Student: The target is the adenovirus E1B protein, small T-antigen: MDHLDILIDLRLLRSVIAGASNRTGAWKRRLWLGRLTQLVHNICSENQESFLNSLPGNANFLRLLRTGYFEVYDVFVVPELHLDSPGRVVAALALLVFILNDLDAHSAASGFDSGFLIDRLCVPLWLKARAYKITQSSRTNLQPSSSPDKTTPTSSQ

The starting binder is: MTKKEKALKAFMKALETYKALAELILKSGEPLSKEEEKKFEDTIAAAEAGLEKLAAIDTSKYADDSPFGKALLFFGDGFEKREAREKNN

Predicted starting complex, target first:
């Protein structure tokens, strides 16, 4: 469950995405920033072609985003993100960073504000994560009550 | 109904589903800050504006081989594949 804690806090989510992106220099990231941000950056950097090929329509998808048709991200990318494991959450974060880096590289001609792009990508994932957490609570994912009273561990994030 | 019209309607339905997710959260009773409520309300308003724009599109003005026509047909094919996958589950 603490893999969702990053996604349900919009400030933290923005910080991870911005920190893992090309907006943050390598020395700031290393100086930094927590292991998750470095991991997301590395996964994005190491898997560029795989992320491109996972997008519906590949490079044509990115072209649509660059021209302002962000609705395709809302309806084709976000519904396919799986948040049910830490690895899948990291992959989702890295995909967002991949998209942000592409939009940033092409945004000067399009005129998009830089704060807009981070929020435009983060808010739909944040929304999905909040909804996923509500669904988990509704399924009554009980652990025996007697177990968890002091085992909240101290996830050191 | 043409392929482009079917694709446009599928896009609108997907956007309505996305909007409904934001509405679910606002109605869930989850504690939200004023800033968070604003973000979800803005998300709903943006989805409503997007639906209005899509509803106004006259697909007959866009040839199948135009940039917009190609994109619309591509996403229509994607919605059909997703629908088929979901029926098999």
């Amino acid at each position: 469950m603490d893999h969702l804690d990053i996604l349900i806090d919009l400030r933290l989510l923005r910080s991870v995405i911005a920190g893992a992106s090309n907006r943050t220099g390598a020395w700031k990231r290393r100086l930094w920033l927590g292991r998750l941000t470095q991991l997301v950056h590395n996964i994005c950097s190491e898997n560029q072609e795989s992320f491109l090929n996972s997008l519906p329509g590949n490079a044509n998808f990115l072209r649509l985003l660059r021209t302002g048709y962000f609705e395709v991200y809302d309806v084709f990318v976000v519904p396919e993100l799986h948040l049910d494991s830490p690895g899948r959450v990291v992959a989702a974060l890295a995909l967002l960073v991949f998209i942000l880096n592409d939009l940033d590289a092409h945004s000067a001609a399009s005129g998009f504000d830089s704060g807009f792009l981070i929020d435009r990508l983060c808010v739909p994932l944040w929304l999905k994560a909040r909804a996923y957490k509500i669904t988990q609570s509704s399924r009554t994912n009980l652990q025996p009550s007697s177990s968890p009273d002091k085992t909240t561990p101290t996830s050191s994030q | 109904m043409t392929k482009k019209e079917k694709a446009l309607k599928a896009f609108m339905k997907a956007l309505e589903t996305y909007k409904a997710l934001a509405e679910l959260i606002l109605k869930s009773g989850e504690p939200l800050s004023k800033e968070e409520e604003k973000k979800f309300e803005d998300t709903i308003a943006a989805a409503e504006a997007g639906l209005e724009k899509l509803a106004a599109i006259d697909t007959s003005k866009y040839a199948d081989d135009s940039p917009f026509g190609k994109a619309l047909l591509f996403f229509g094919d994607g919605f059909e594949k997703r629908e088929a996958r979901e029926k098999n589950n």

Tutor: Every structure and outcome here is a computed prediction, untested by experiment.

Student: Binder Tyr18 touches target Asp74, Pro124 and Leu127, while binder Ile25 touches target Leu127, Arg130, Ala131 and Ile134. Is predicted binding worse or better with Y18N/I25L?

Tutor: Worse. No reliable pose emerges. Losing the aromatic ring may matter, but either substitution could be responsible.

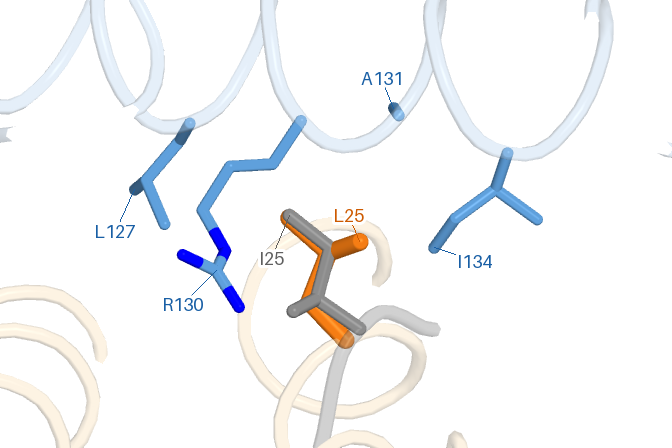
I25L, with the old side chain gray, the new one orange, and target Leu127, Arg130, Ala131 and Ile134 blue. Only one of the repeated predictions is pictured each time, with dashes for its possible hydrogen bonds; the text goes by what most predictions agree on, which may be fewer bonds.

Student: Phe79, in the binder's third helix, rests against target Phe76. Gain, loss or no change from F79V?

Tutor: A large predicted loss, with no dependable pose. Valine may be too small to maintain the packing in this design.

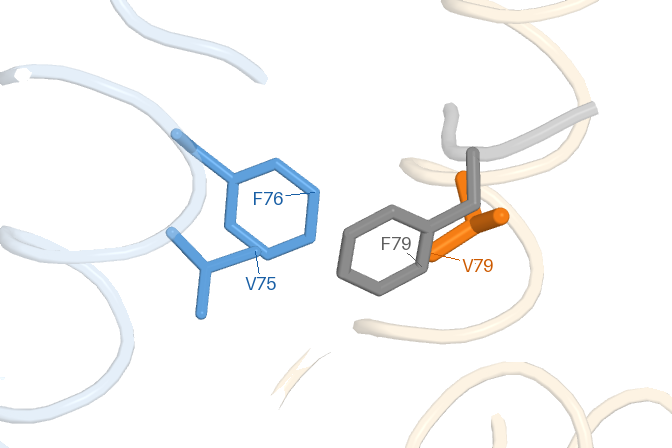
F79V beside target Val75 and Phe76.

Student: Binder Arg82 hydrogen-bonds to target Val75's backbone and pairs with target Glu80. Weaker or stronger: the binder with Y18I/R82F, which also replaces the ring against target Pro124?

Tutor: Much weaker, as modelled, and its placement is uncertain. Phenylalanine cannot make arginine's polar bonds, though the lost tyrosine could matter as much.

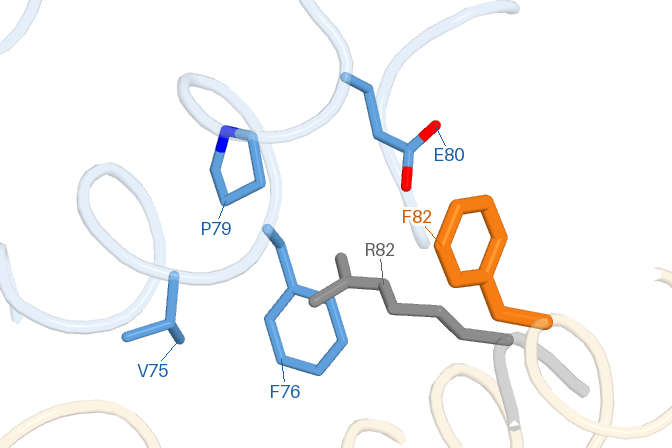
R82F laid onto the earlier pose, near target Val75 and Glu80.

Student: Binder Phe11 meets target Glu71, Val72 and Val75, and binder Tyr18 covers nearby target Asp74. Does binding survive F11I/Y18K intact?

Tutor: No, it is predicted to weaken greatly. Without a trustworthy pose, contacts cannot apportion the blame.

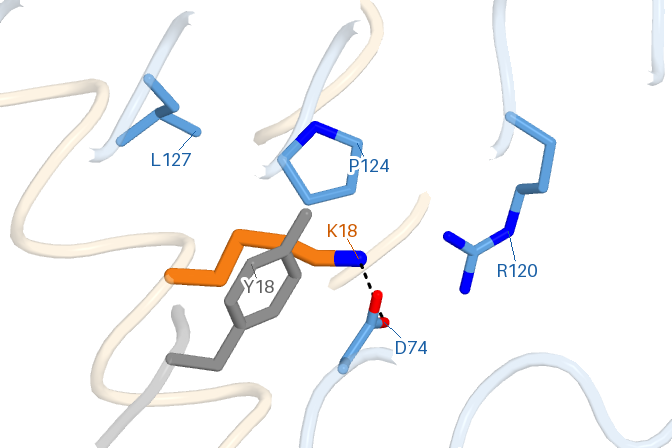
Y18K among target Asp74, Arg120, Pro124 and Leu127.

Student: Ser28, late in the binder's first helix, touches target Ile134. What's the binding verdict on S28T?

Tutor: Unfavorable: weaker predicted binding. Threonine makes no lasting contact, and binder Glu30 also loses target Ile134. Perhaps the branched side chain disturbs the helix end.

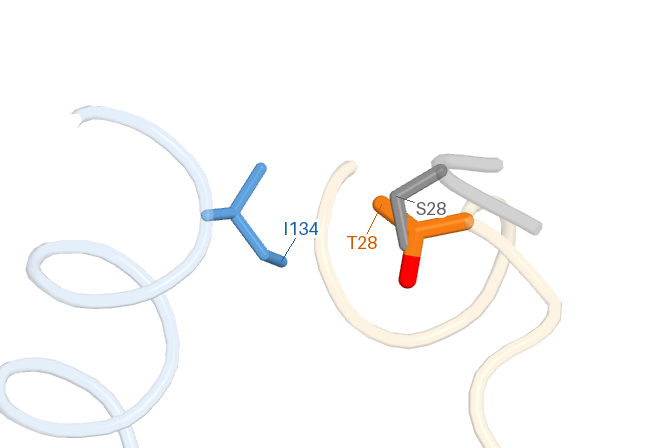
S28T beside target Ile134.

Student: Binder Lys39 touches target Leu10 and Trp126 and pairs with target Asp119, close to the target's like-charged Arg14. Can you tell me whether K39T/R82L, which also removes the arginine bridging to target Glu80, damages the interface?

Tutor: Yes, binding is expected to suffer. Thr39 meets target Val123 and Trp126, but Leu82 finds no consistent partner. The lost salt bridges may outweigh any relief from repulsion.

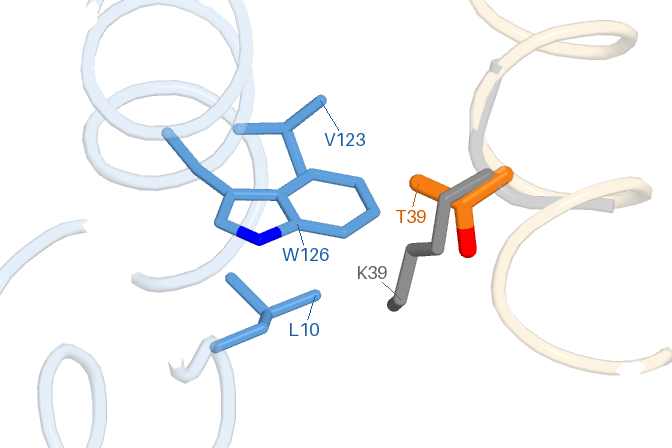
K39T near target Leu10, Val123 and Trp126, with the old binder laid onto the new pose.

Student: Back to binder Tyr18, against target Asp74, Pro124 and Leu127. Is binding worse or better with Y18R alone?

Tutor: Far worse in the prediction, with no convincing pose. Arginine could in principle pair with the aspartate, but the proline and leucine probably suit a ring better.

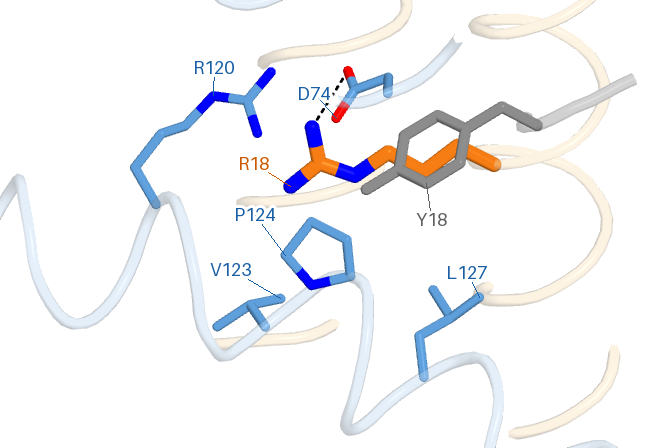
Y18R among target Asp74, Arg120, Pro124 and Leu127.

Student: Glu36, in the binder's second helix, touches target Trp126 and forms a salt bridge with target Arg130. Gain, loss or no change from E36R?

Tutor: A large computed loss, and the candidate cannot be placed reliably. Reversing the charge likely turns attraction into repulsion.

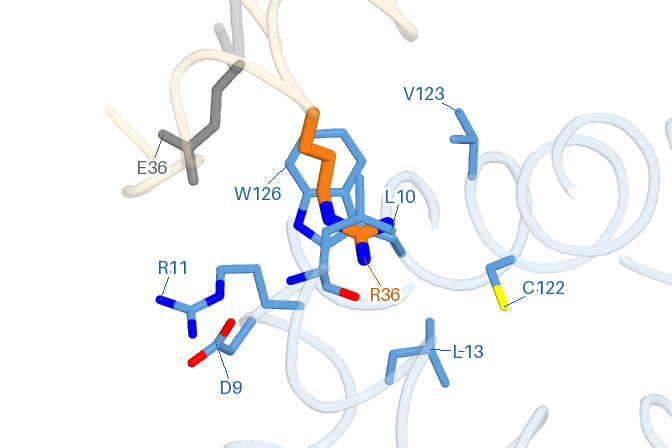
E36R laid onto the earlier pose, near target Leu10, Val123 and Trp126.

Student: Phe75, in the binder's third helix, contacts target Pro56, Phe61, Leu64, Val72 and Phe76. Weaker or stronger with F75I?

Tutor: Much stronger, by prediction, so this candidate replaces the start as the incumbent. Ile75 keeps only target Val72 and Phe76. Elsewhere, binder Tyr18 gains a hydrogen bond to target Asp74, and binder Ala14 trades target Val75 for Asp74. The smaller side chain may let the whole binder settle better.

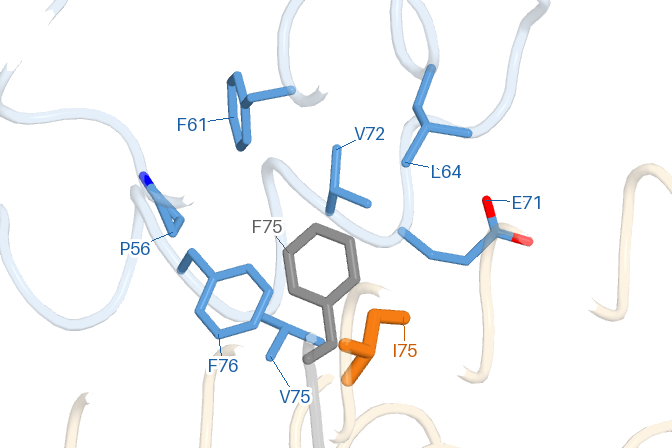
F75I among target Pro56, Phe61, Leu64, Val72 and Phe76.

Student: With binder Ala14 now against target Asp74, does binding survive A14R intact?

Tutor: No, modelled binding weakens sharply. The arginine touches target Val75 and bonds to its backbone, but binder Tyr18 loses its hydrogen bond. The added bulk probably displaces the first helix.

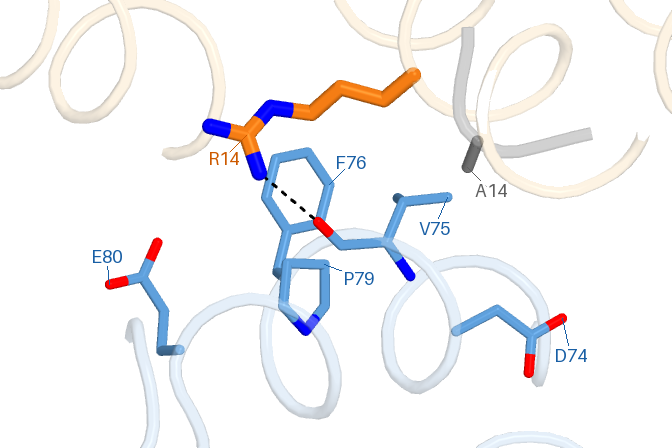
A14R near target Asp74 and Val75.

Student: Ala71, in the binder's third helix, lies against target Tyr69. What's the verdict on A71K?

Tutor: Unfavorable: much weaker predicted binding. Lysine reaches target Ser54 instead, the binder shifts, and its Tyr18 loses target Leu127. A long, charged side chain seems not to fit here.

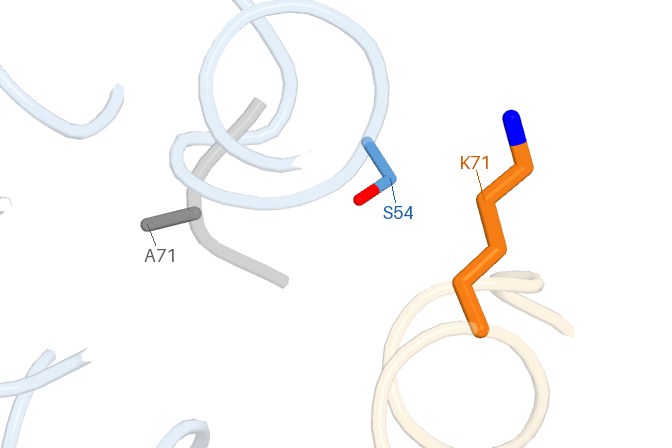
A71K beside target Ser54, with the old binder laid onto the new pose.

Student: Binder Ile25 now contacts target Leu127, Arg130 and Ile134. Does I25V damage the interface?

Tutor: Yes, computed binding suffers badly. Valine touches target Arg130 and Ala131, the pose moves, and binder Tyr18's hydrogen bond disappears. Isoleucine's exact shape may hold the helix in place.

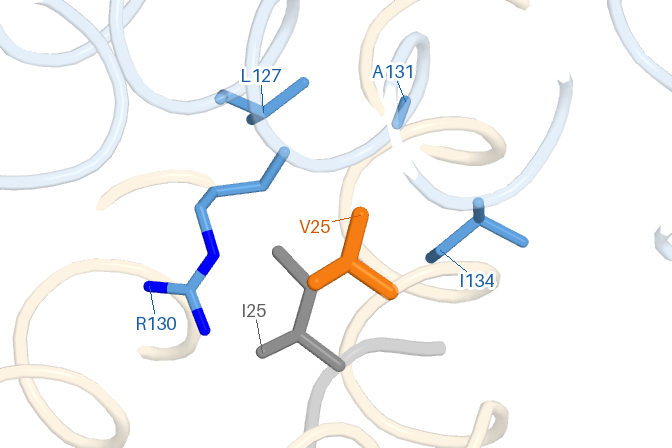
I25V among target Leu127, Arg130, Ala131 and Ile134.

Student: Binder Leu21 touches target Leu127 and Lys128, and binder Thr43 meets that same Leu127. Is binding worse or better with L21Q/T43I?

Tutor: Better, as predicted, and both join F75I in the incumbent. Gln21 contacts target Leu127 and Ala131, while Ile43 only grazes target Val123, Trp126 and Leu127. Binder Lys39 loses its salt bridge. These contacts don't clearly explain the gain, and neither substitution can claim it alone.

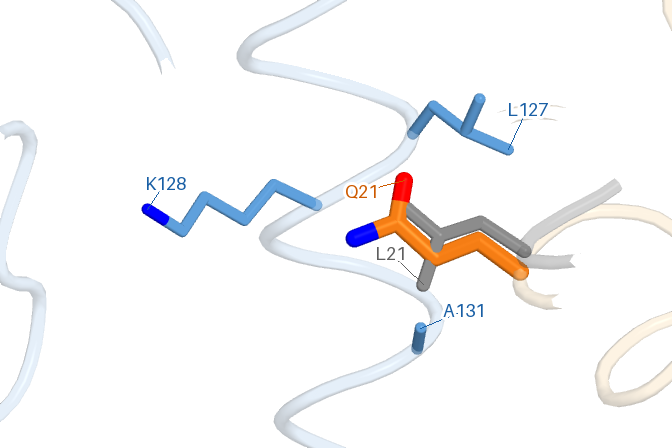
L21Q near target Leu127, Lys128 and Ala131.

Student: Phe40, in the binder's second helix, leans on target Trp126, Leu127 and Arg130. Gain, loss or no change from F40I?

Tutor: No real predicted change, so the incumbent keeps Phe40. Isoleucine retains only target Trp126, but binder Ile25 reaches target Leu127, and binder Pro31 and Leu32 engage target Arg130, possibly compensating.

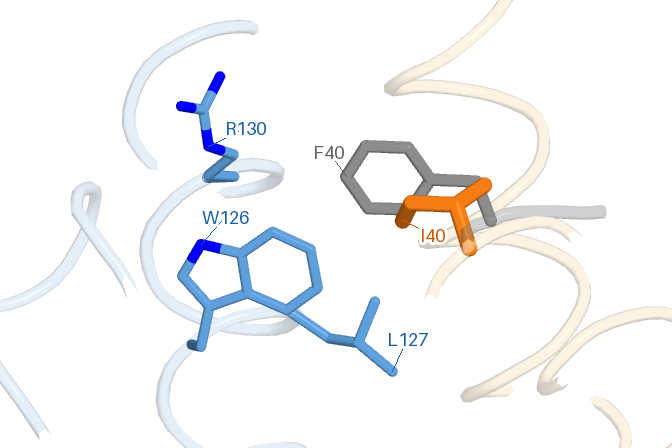
F40I beside target Trp126, Leu127 and Arg130.

Student: Binder Tyr18 hydrogen-bonds to target Asp74 and covers target Pro124 and Leu127. Weaker or stronger with Y18E?

Tutor: Weaker, as modelled. Glutamate keeps target Leu127 but puts a negative charge beside target Asp74. Since arginine also fares poorly here, the missing ring probably matters beyond any repulsion.

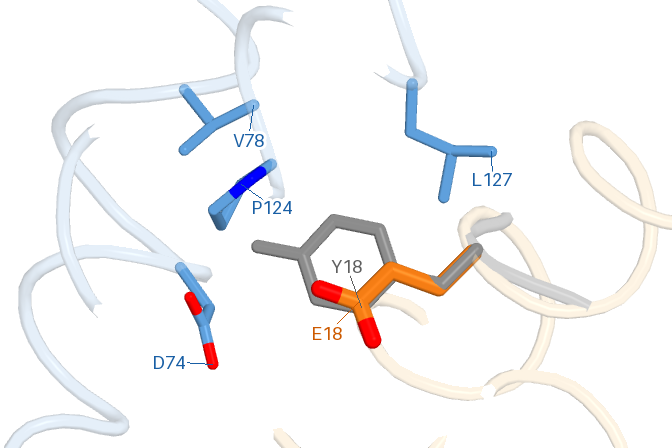
Y18E among target Asp74, Pro124 and Leu127.

Student: The incumbent's Ile25 sits against target Arg130, Ala131 and Ile134. Does binding survive I25L on its own?

Tutor: No, it is expected to weaken greatly. Leucine keeps those partners and adds target Leu127, yet binder Ala14 loses target Asp74 and binder Tyr18 loses its hydrogen bond. As with valine, a different shape seems to unseat the helix.

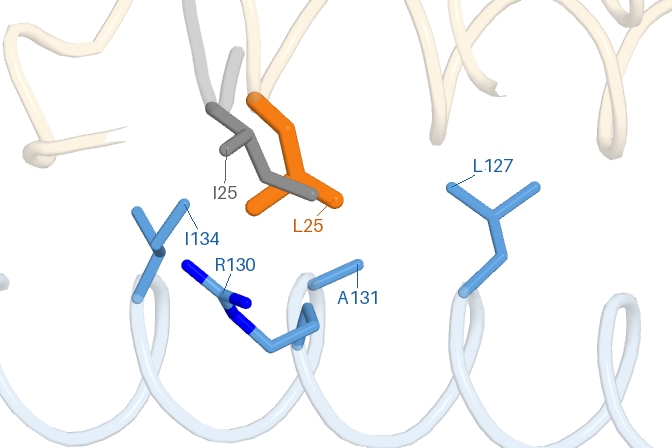
I25L among target Leu127, Arg130, Ala131 and Ile134.

Student: Binder Phe11 now touches target Glu71 and Val75. What's the binding verdict on F11I alone?

Tutor: Favorable: stronger predicted binding, so it joins the incumbent. Ile11 keeps only target Glu71, which doesn't explain the gain. The result casts suspicion on Y18K in the earlier pairing, though the background differs.

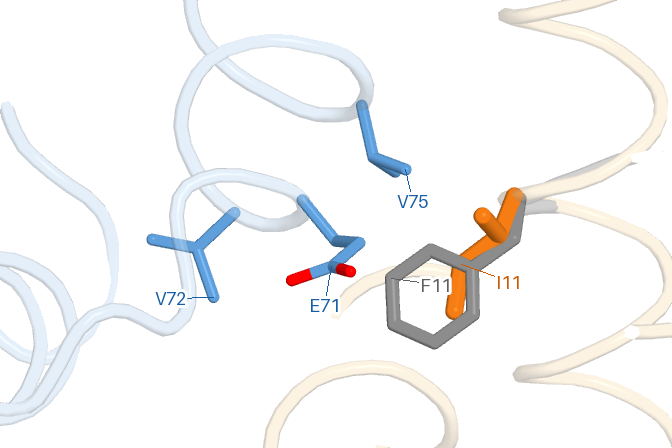
F11I near target Glu71, Val72 and Val75.

Student: In this incumbent, Phe79 only brushes target Phe76. Can you tell me whether F79V damages the interface here?

Tutor: No, it is predicted to benefit binding, and it is kept. Val79 nestles against target Phe76. The same substitution is very costly in the starting design, so the intervening changes have probably altered what fits here.

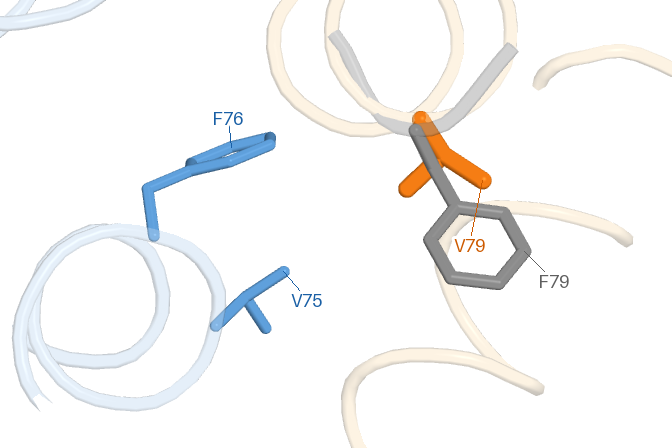
F79V beside target Val75 and Phe76.

Student: Which candidate is best overall?

Tutor: The one carrying F11I/L21Q/T43I/F75I/F79V, predicted to bind far better than the start: MTKKEKALKAIMKALETYKAQAELILKSGEPLSKEEEKKFEDIIAAAEAGLEKLAAIDTSKYADDSPFGKALLFIGDGVEKREAREKNN

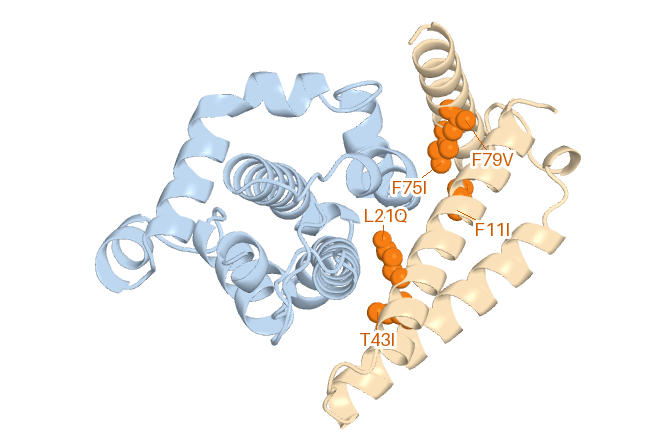
The final complex, with the target pale blue, the binder pale orange, and side chains that differ from the start as orange spheres.

Student: What does this target want from a binder?

Tutor: On the binder's first helix, the predictions favor Tyr18, bonded to target Asp74 and lying over target Pro124 and Leu127. They also favor isoleucine at 25, against target Arg130, Ala131 and Ile134. On the second helix, they favor an acidic Glu36 facing target Arg130, while position 40 accepts phenylalanine or isoleucine. Binder Gln21 and Ile43 are supported only as a pair.

Compact, branched hydrophobic residues are preferred at binder positions 75, 11 and 79, facing target Glu71, Val72 and Phe76, though Val79 helps only in the later background. Binder Arg82, bonded to the target's backbone, seems worth keeping, but no candidate isolates it.

The predictions argue against long, charged replacements for binder Ala14 and Ala71, either charge at 18, arginine at 36, threonine at 28, and even leucine or valine at 25.